The target is Toll-like receptor 3 from Rotaria magnacalcarata, possibly just one domain of it. The site is a row of strands and their adjoining loops, faced by an 87-residue minibinder with three helices.

Target sequence: MANLWSLSMLYLSNSKLTTLPVAIGKIKSLTCINLDNSTNICSIQSINGLPNLHMLSTLNCGITNILLNLPNICYLDMSNNRLTNLVGIKTLAQIQQIKEFASLRINNNTLADLPSVIYNITALVYLDIRNNLFSKSKLTKIVAEFKVSNPSLIFFY

Starting binder: MDEDVRLEEVALLLYEQHQFEPFVRRTRGRFRRLVRRFRKLYEKYQGKSFEEMSPEDQEELRRLYREFLELGEEMQREFEEEMREAA

Here is the predicted structure of the unmutated complex.
Amino acid sequence: MANLWSLSMLYLSNSKLTTLPVAIGKIKSLTCINLDNSTNICSIQSINGLPNLHMLSTLNCGITNILLNLPNICYLDMSNNRLTNLVGIKTLAQIQQIKEFASLRINNNTLADLPSVIYNITALVYLDIRNNLFSKSKLTKIVAEFKVSNPSLIFFY
Amino acid sequence: MDEDVRLEEVALLLYEQHQFEPFVRRTRGRFRRLVRRFRKLYEKYQGKSFEEMSPEDQEELRRLYREFLELGEEMQREFEEEMREAA
């Protein structure tokens, strides 16, 4: 279990909460949030817009959508959730040169497509989309797109 | 076993260590260099087995594996030190 080290870090793994309190979104100094295995959480909208959040892990929660603007996110683990799309993940396009290392896990969800903006994120180093609902033809297209736009991407599909 | 380092094993180490990268200063540059070295191999050999790699690149992958392991411990220690001093 990860311990709380400072006021900028929130570790709430195995929480019984159904949603994050609105007050969490007011803690602008937060840089790291871990909610792993908090299986009753279906919404994390309260953290939308946190300006300094670099790391968010919500492994194995009940999250059904991601409508988050996280301008400095570098590490995002949303594996083992109930995501059907990434329509709200515009922050992937905002990753800049100074944040040249970005890791994204969205494996084990119910995604059928990826937003087109994802192919132009050169800062993306690691991506895992395994165990979703991509058709074979869709996966072929996705692989081909990344082969052109980000050929060194560490990509699990 | 030790000679059969898979690309996926190094990729996992990279992923696990990336969580510390935003918070460290002393080890950040070396981490980024290891990532760039590994991405070159990954681009060249994605989807291929260790045995399909050239002997030179096999040895590079082994070096990367060892260097990622060693650096990960250093990065975690630096992260914990930085968080303690910031508290």
């Amino acid at each position: 279990m990860a311990n709380l080290w400072s006021l900028s870090m929130l570790y709430l793994s195995n929480s019984k909460l159904t949603t994050l309190p609105v007050a969490i979104g007011k803690i602008k100094s937060l840089t790291c949030i871990n909610l792993d295995n908090s299986t009753n959480i279906c919404s994390i909208q309260s953290i939308n817009g946190l300006p300094n959040l670099h790391m968010l892990s919500t492994l194995n929660c009940g999250i059904t959508n991601i409508l988050l603007n996280l301008p400095n996110i570098c590490y995002l683990d949303m594996s083992n959730n109930r995501l059907t799309n990434l329509v709200g993940i515009k922050t992937l396009a905002q990753i800049q040169q100074i944040k040249e290392f970005a890791s994204l896990r969205i494996n084990n969800n119910t995604l059928a497509d990826l937003p087109s903006v994802i192919y132009n994120i050169t800062a993306l180093v690691y991506l895992d989309i395994r165990n979703n609902l991509f058709s074979k033809s869709k996966l072929t297209k996705i692989v081909a797109e990344f082969k052109v736009s980000n050929p060194s991407l560490i990509f699990f599909y | 076993m030790d000679e059969d380092v898979r690309l996926e094993e190094v990729a996992l180490l990279l992923y696990e260590q990336h969580q510390f990268e935003p918070f460290v200063r002393r080890t950040r540059g070396r981490f980024r260099r290891l990532v760039r070295r590994f991405r070159k191999l990954y681009e060249k050999y994605q989807g291929k087995s260790f045995e399909e790699m050239s002997p030179e690149d096999q040895e590079e992958l082994r070096r990367l594996y060892r260097e990622f392991l060693e650096l990960g411990e250093e990065m975690q220690r630096e992260f914990e030190e930085e968080m303690r001093e910031a508290a």

All structures and effects on binding described here are computed, not measured. Each trial mutates the reference, the best design up to that point.

## Trial 1: E21K+E43F

Binder E21 grazes target F101, while E43, on helix 2, rests against target P151 and S152. Predicted binding is reduced. The variant cannot be placed reliably on the target, so neither mutation can be singled out.

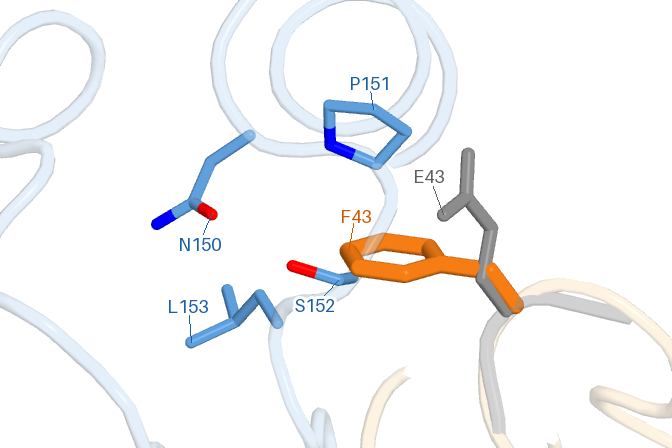
E43F overlaid on the reference pose near target P151 and S152, with the old side chain gray, the new one orange and target residues blue. These views use one predicted model apiece and draw its polar contacts as dashes; the discussion ignores those that don't recur across predictions.

## Trial 2: A11G+F23Y

On helix 1, A11 touches target F156, and F23 lies against target M9, T31 and C32. The modelled interface deteriorates, leaving no dependable pose. Glycine may loosen the helix, or tyrosine's hydroxyl may suit this largely nonpolar patch poorly.

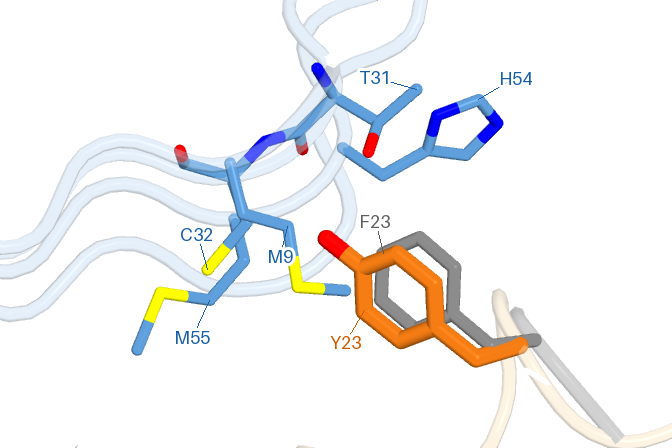
F23Y overlaid on the reference pose near target M9, T31 and C32.

## Trial 3: Y42N

Binder Y42 contacts target L153 and I154 and hydrogen-bonds to the backbone of F155. This lone mutation is predicted to be damaging, and the variant's placement is uncertain. Asparagine is probably too small and polar to replace a ring against these hydrophobic residues.

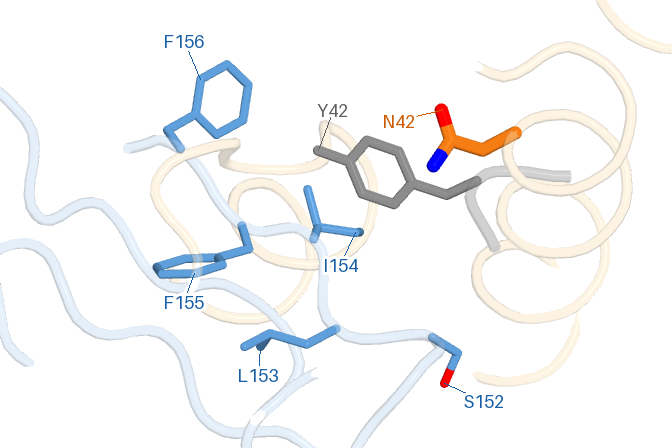
Y42N overlaid on the reference pose near target L153, I154 and F155.

## Trial 4: R32M+F38H+Q46N

Binder R32 forms a salt bridge with target E100 and leans on F101. F38 contacts target I154, and loop residue Q46 brushes target K147, F155 and Y157. The predicted effect is negative, with no trustworthy pose. Losing the charge pair or putting a polar ring beside I154 could each contribute.

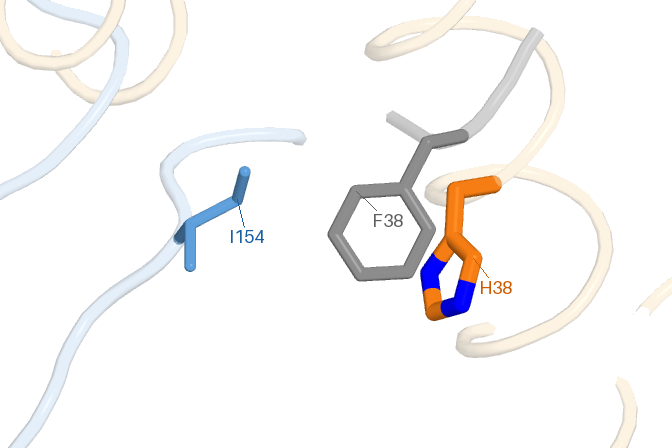
F38H overlaid on the reference pose beside target I154.

## Trial 5: A11Q+R32I+R36E+R39K

Binder A11 meets target F156, R32 pairs with target E100, and R36 has no lasting contact. R39 lies against target V125 and hydrogen-bonds to N150 and S152. Predicted binding is reduced, and no clear pose emerges. Isoleucine cannot form the salt bridge and lysine offers fewer hydrogen-bond donors than arginine, though the cause remains open.

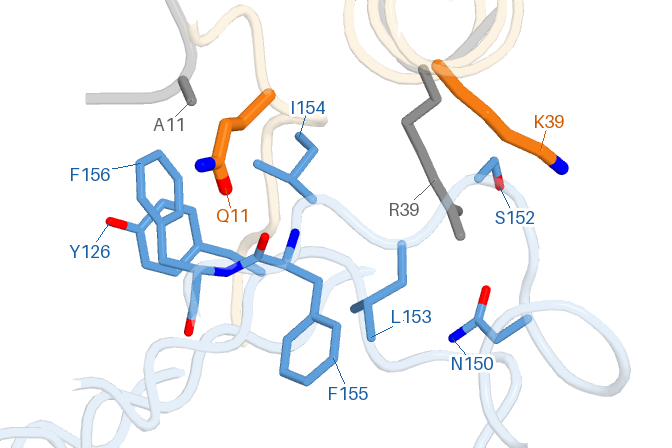
R39K and A11Q overlaid on the reference pose near target N150, S152 and F156.

## Trial 6: L12M+Y15N+Q19R

Binder L12 has no stable contact, and Q19 touches target Y75. Y15 hydrogen-bonds to target Y75 and D77 and lies against S103, R105 and Y126. The modelled interface improves, making this the reference.

M12 reaches target F156, and R19 stays against Y75. N15 touches target Y126 and hydrogen-bonds to S103, which loses its bond to binder H18. A compact polar residue may fit position 15 more easily, but the mutations share the credit.

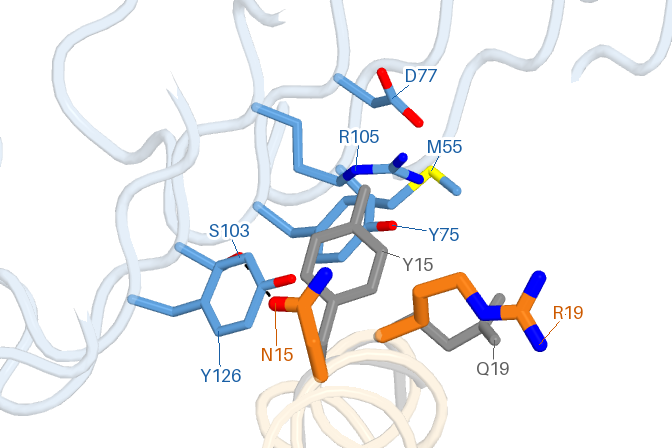
Y15N and Q19R among target Y75, D77, S103 and Y126.

## Trial 7: H18L

Binder H18 sits among target Y75, F101, A102 and S103, hydrogen-bonding to the F101 backbone. The mutation is predicted to be advantageous and is carried forward. L18 contacts target F101 and V125. Nonpolar contact here seems to be worth more than the histidine's hydrogen bond.

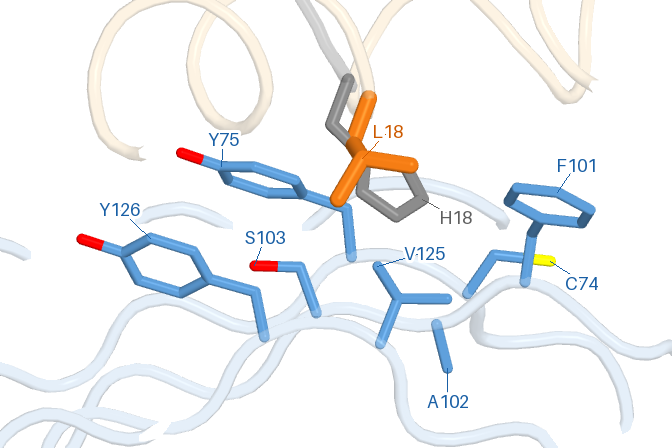
H18L among target Y75, F101, S103 and V125.

## Trial 8: E8V+N15K+F38H+A87V

Binder E8 touches target F156, N15 bonds to target S103, F38 contacts target I154, and terminal A87 skims target S6. Predicted binding is sharply reduced, and the pose is unresolved. Lysine at 15 could be repelled by target R105, and histidine again replaces the hydrophobic F38, but neither is tested alone.

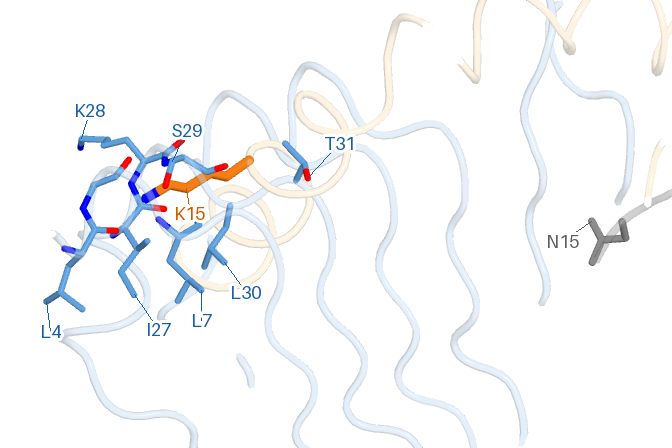
N15K overlaid on the reference pose, with target W5, L7, K28 and T31 among the residues drawn.

## Trial 9: M12L+F38R+R39N

Binder M12 now only grazes target Y126 and F156. F38 and R39 both contact target I154, and R39 also bonds to N150 and S152. The modelled interface deteriorates severely.

The binder adopts a different pose. R38 hydrogen-bonds to target H54 and the N72 backbone, N39 has no lasting partner, and L12 skims target L17. Helix 2 has probably lost its anchor around I154.

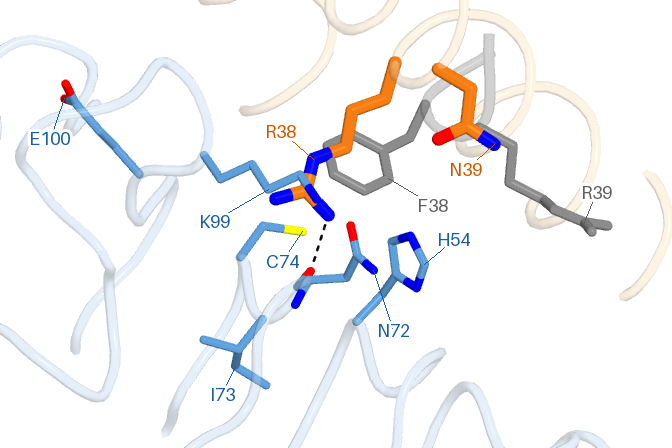
R39N and F38R near target H54, N72 and C74, with the old binder overlaid on the new pose.

## Trial 10: M12E+E21P+Y42F+A87S

Binder M12 lightly touches target Y126 and F156, as E21 does target F101 and A87 target S6. Y42 rests on target I154. The predicted effect is positive, and all four mutations enter the reference.

E12 forms a salt bridge with target R105 and a hydrogen bond to Y126, while F42 covers target I154 and F156. P21 grazes target H54, and S87 has no steady partner. Elsewhere, binder F31 gains target F101, while F23 loses target M55 and M83 loses target M9. The charge pair and the retained ring are plausible contributors.

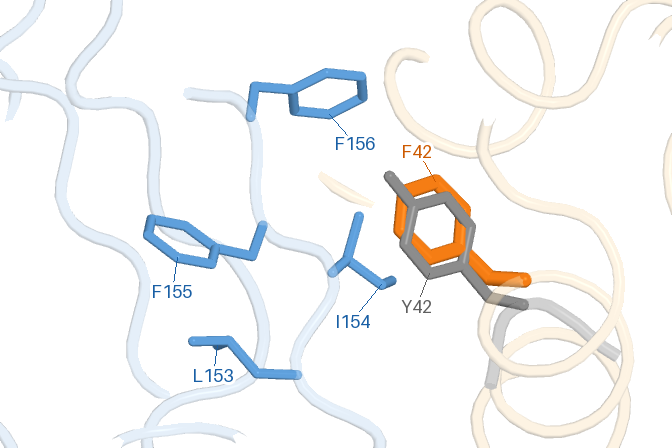
Y42F beside target I154 and F156.

## Trial 11: N15R+R19W+P21F

Binder N15 contacts target S103 and Y126, R19 lies on target M55 and Y75, and P21 skims target H54. Together, the mutations are predicted to be damaging.

W19 extends to target M9 and C32, and F21 meets target E100 and F101. However, R15, though bonded to target Y75, brings positive charge beside R105, and binder E12 loses its salt bridge. That disruption may outweigh the added aromatic contact.

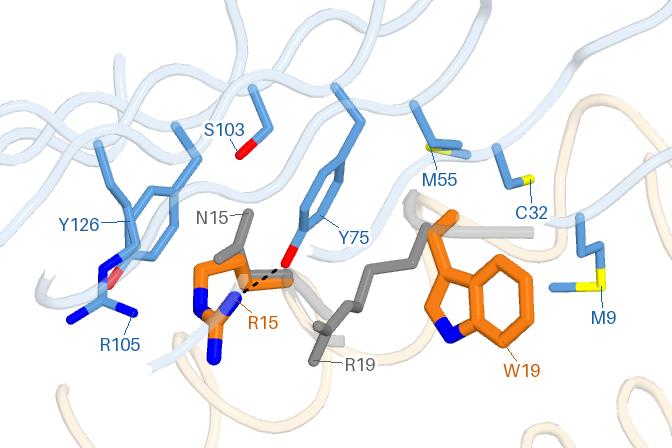
R19W and N15R among target M55, Y75, R105 and Y126.

## Trial 12: L64V+E85R

Neither L64 nor E85, both on helix 3, has a persistent target contact. Predicted binding is improved, and the pair is kept. V64 remains out of contact, R85 just reaches target W5, and binder M83 regains target M9. These small shifts do not clearly explain the gain.

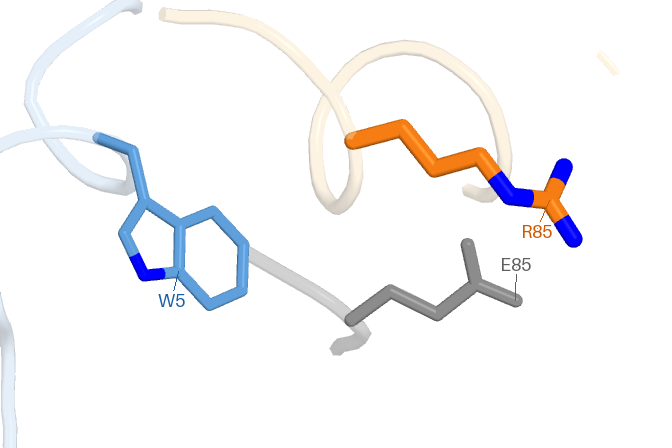
E85R near target W5, with the old binder overlaid on the new pose.

## Trial 13: E12R+M83H

Binder E12 pairs with target R105 and bonds to Y126, despite the like charge of nearby D128. M83 touches target M9. The modelled interface deteriorates.

R12 finds no stable partner, and H83 trades the M9 contact for a hydrogen bond to target S8. Binder L18 also slips from target Y75 and V125. Reversing the charge opposite R105 is a likely cost, though M83H may contribute.

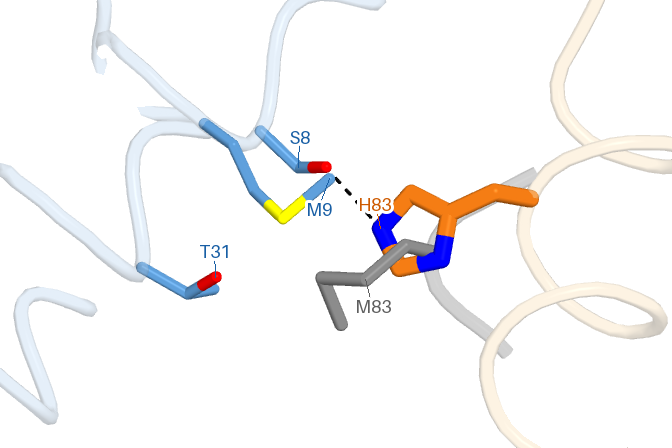
M83H near target S8, M9 and T31.

## Trial 14: R28Q

Binder R28, on helix 2, makes only glancing contact with target E100 and F101. The predicted effect is negative. Q28 still brushes E100, but binder P21 loses target F101 and P22 loses target C74. A positive charge near E100 may help seat the binder even without a salt bridge.

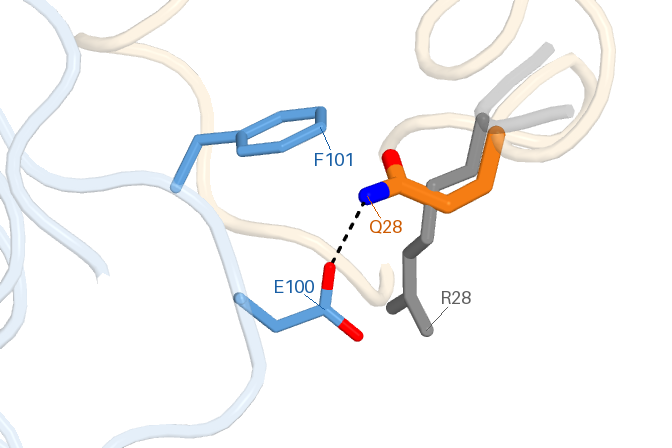
R28Q beside target E100 and F101.

## Trial 15: R32W+F38V

Binder R32 contacts target F101 and forms its salt bridge with E100, while F38 rests on target I154. Predicted binding is reduced.

W32 only skims target A102 and V125, and V38 hardly reaches I154. Binder L18 loses target Y75 and F101, though it gains A102. The missing charge pair and the shorter side chain at 38 could both matter.

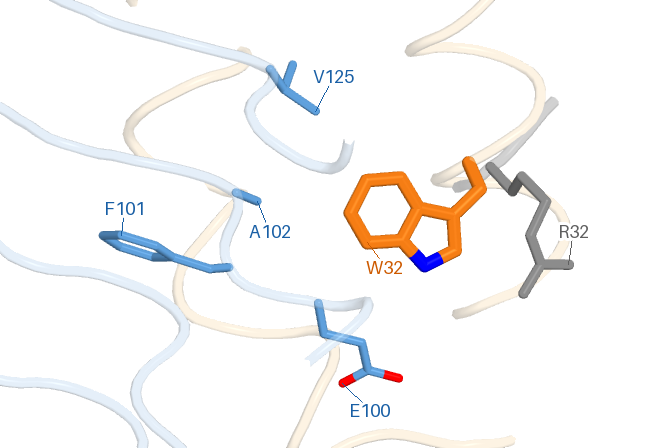
R32W near target E100, F101, A102 and V125.

## What the target wants

The best design comes from trial 12 and carries L12E+Y15N+H18L+Q19R+E21P+Y42F+L64V+E85R+A87S. Its predicted binding is greatly improved over the start, and its interface is modelled with confidence.

Final binder: MDEDVRLEEVAELLNEQLRFPPFVRRTRGRFRRLVRRFRKLFEKYQGKSFEEMSPEDQEELRRVYREFLELGEEMQREFEEEMRRAS

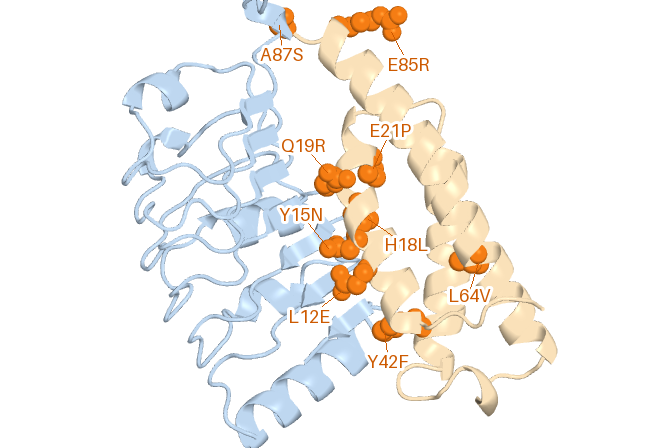
The final complex, with the target pale blue, the binder pale orange and side chains that differ from the start as orange spheres.

On helix 1, the predictions favor leucine at 18 against target F101 and V125, a preference tested alone. Combined mutations also support an acid at 12 opposite target R105 and a small polar residue at 15 beside target S103. Binder F23, F79 and M83 cover the patch around target M9 and C32.

On helix 2, they favor aromatic rings at 38 and 42 over target I154, arginines at 28 and 32 near target E100, and arginine at 39 bonding to target N150 and S152. Of these, only positions 28 and 42 are mutated in isolation.

The predictions argue against positive charge at 12 or 15 near target R105, small or polar replacements for the rings over target I154, and giving up the helix 2 arginines that face the target.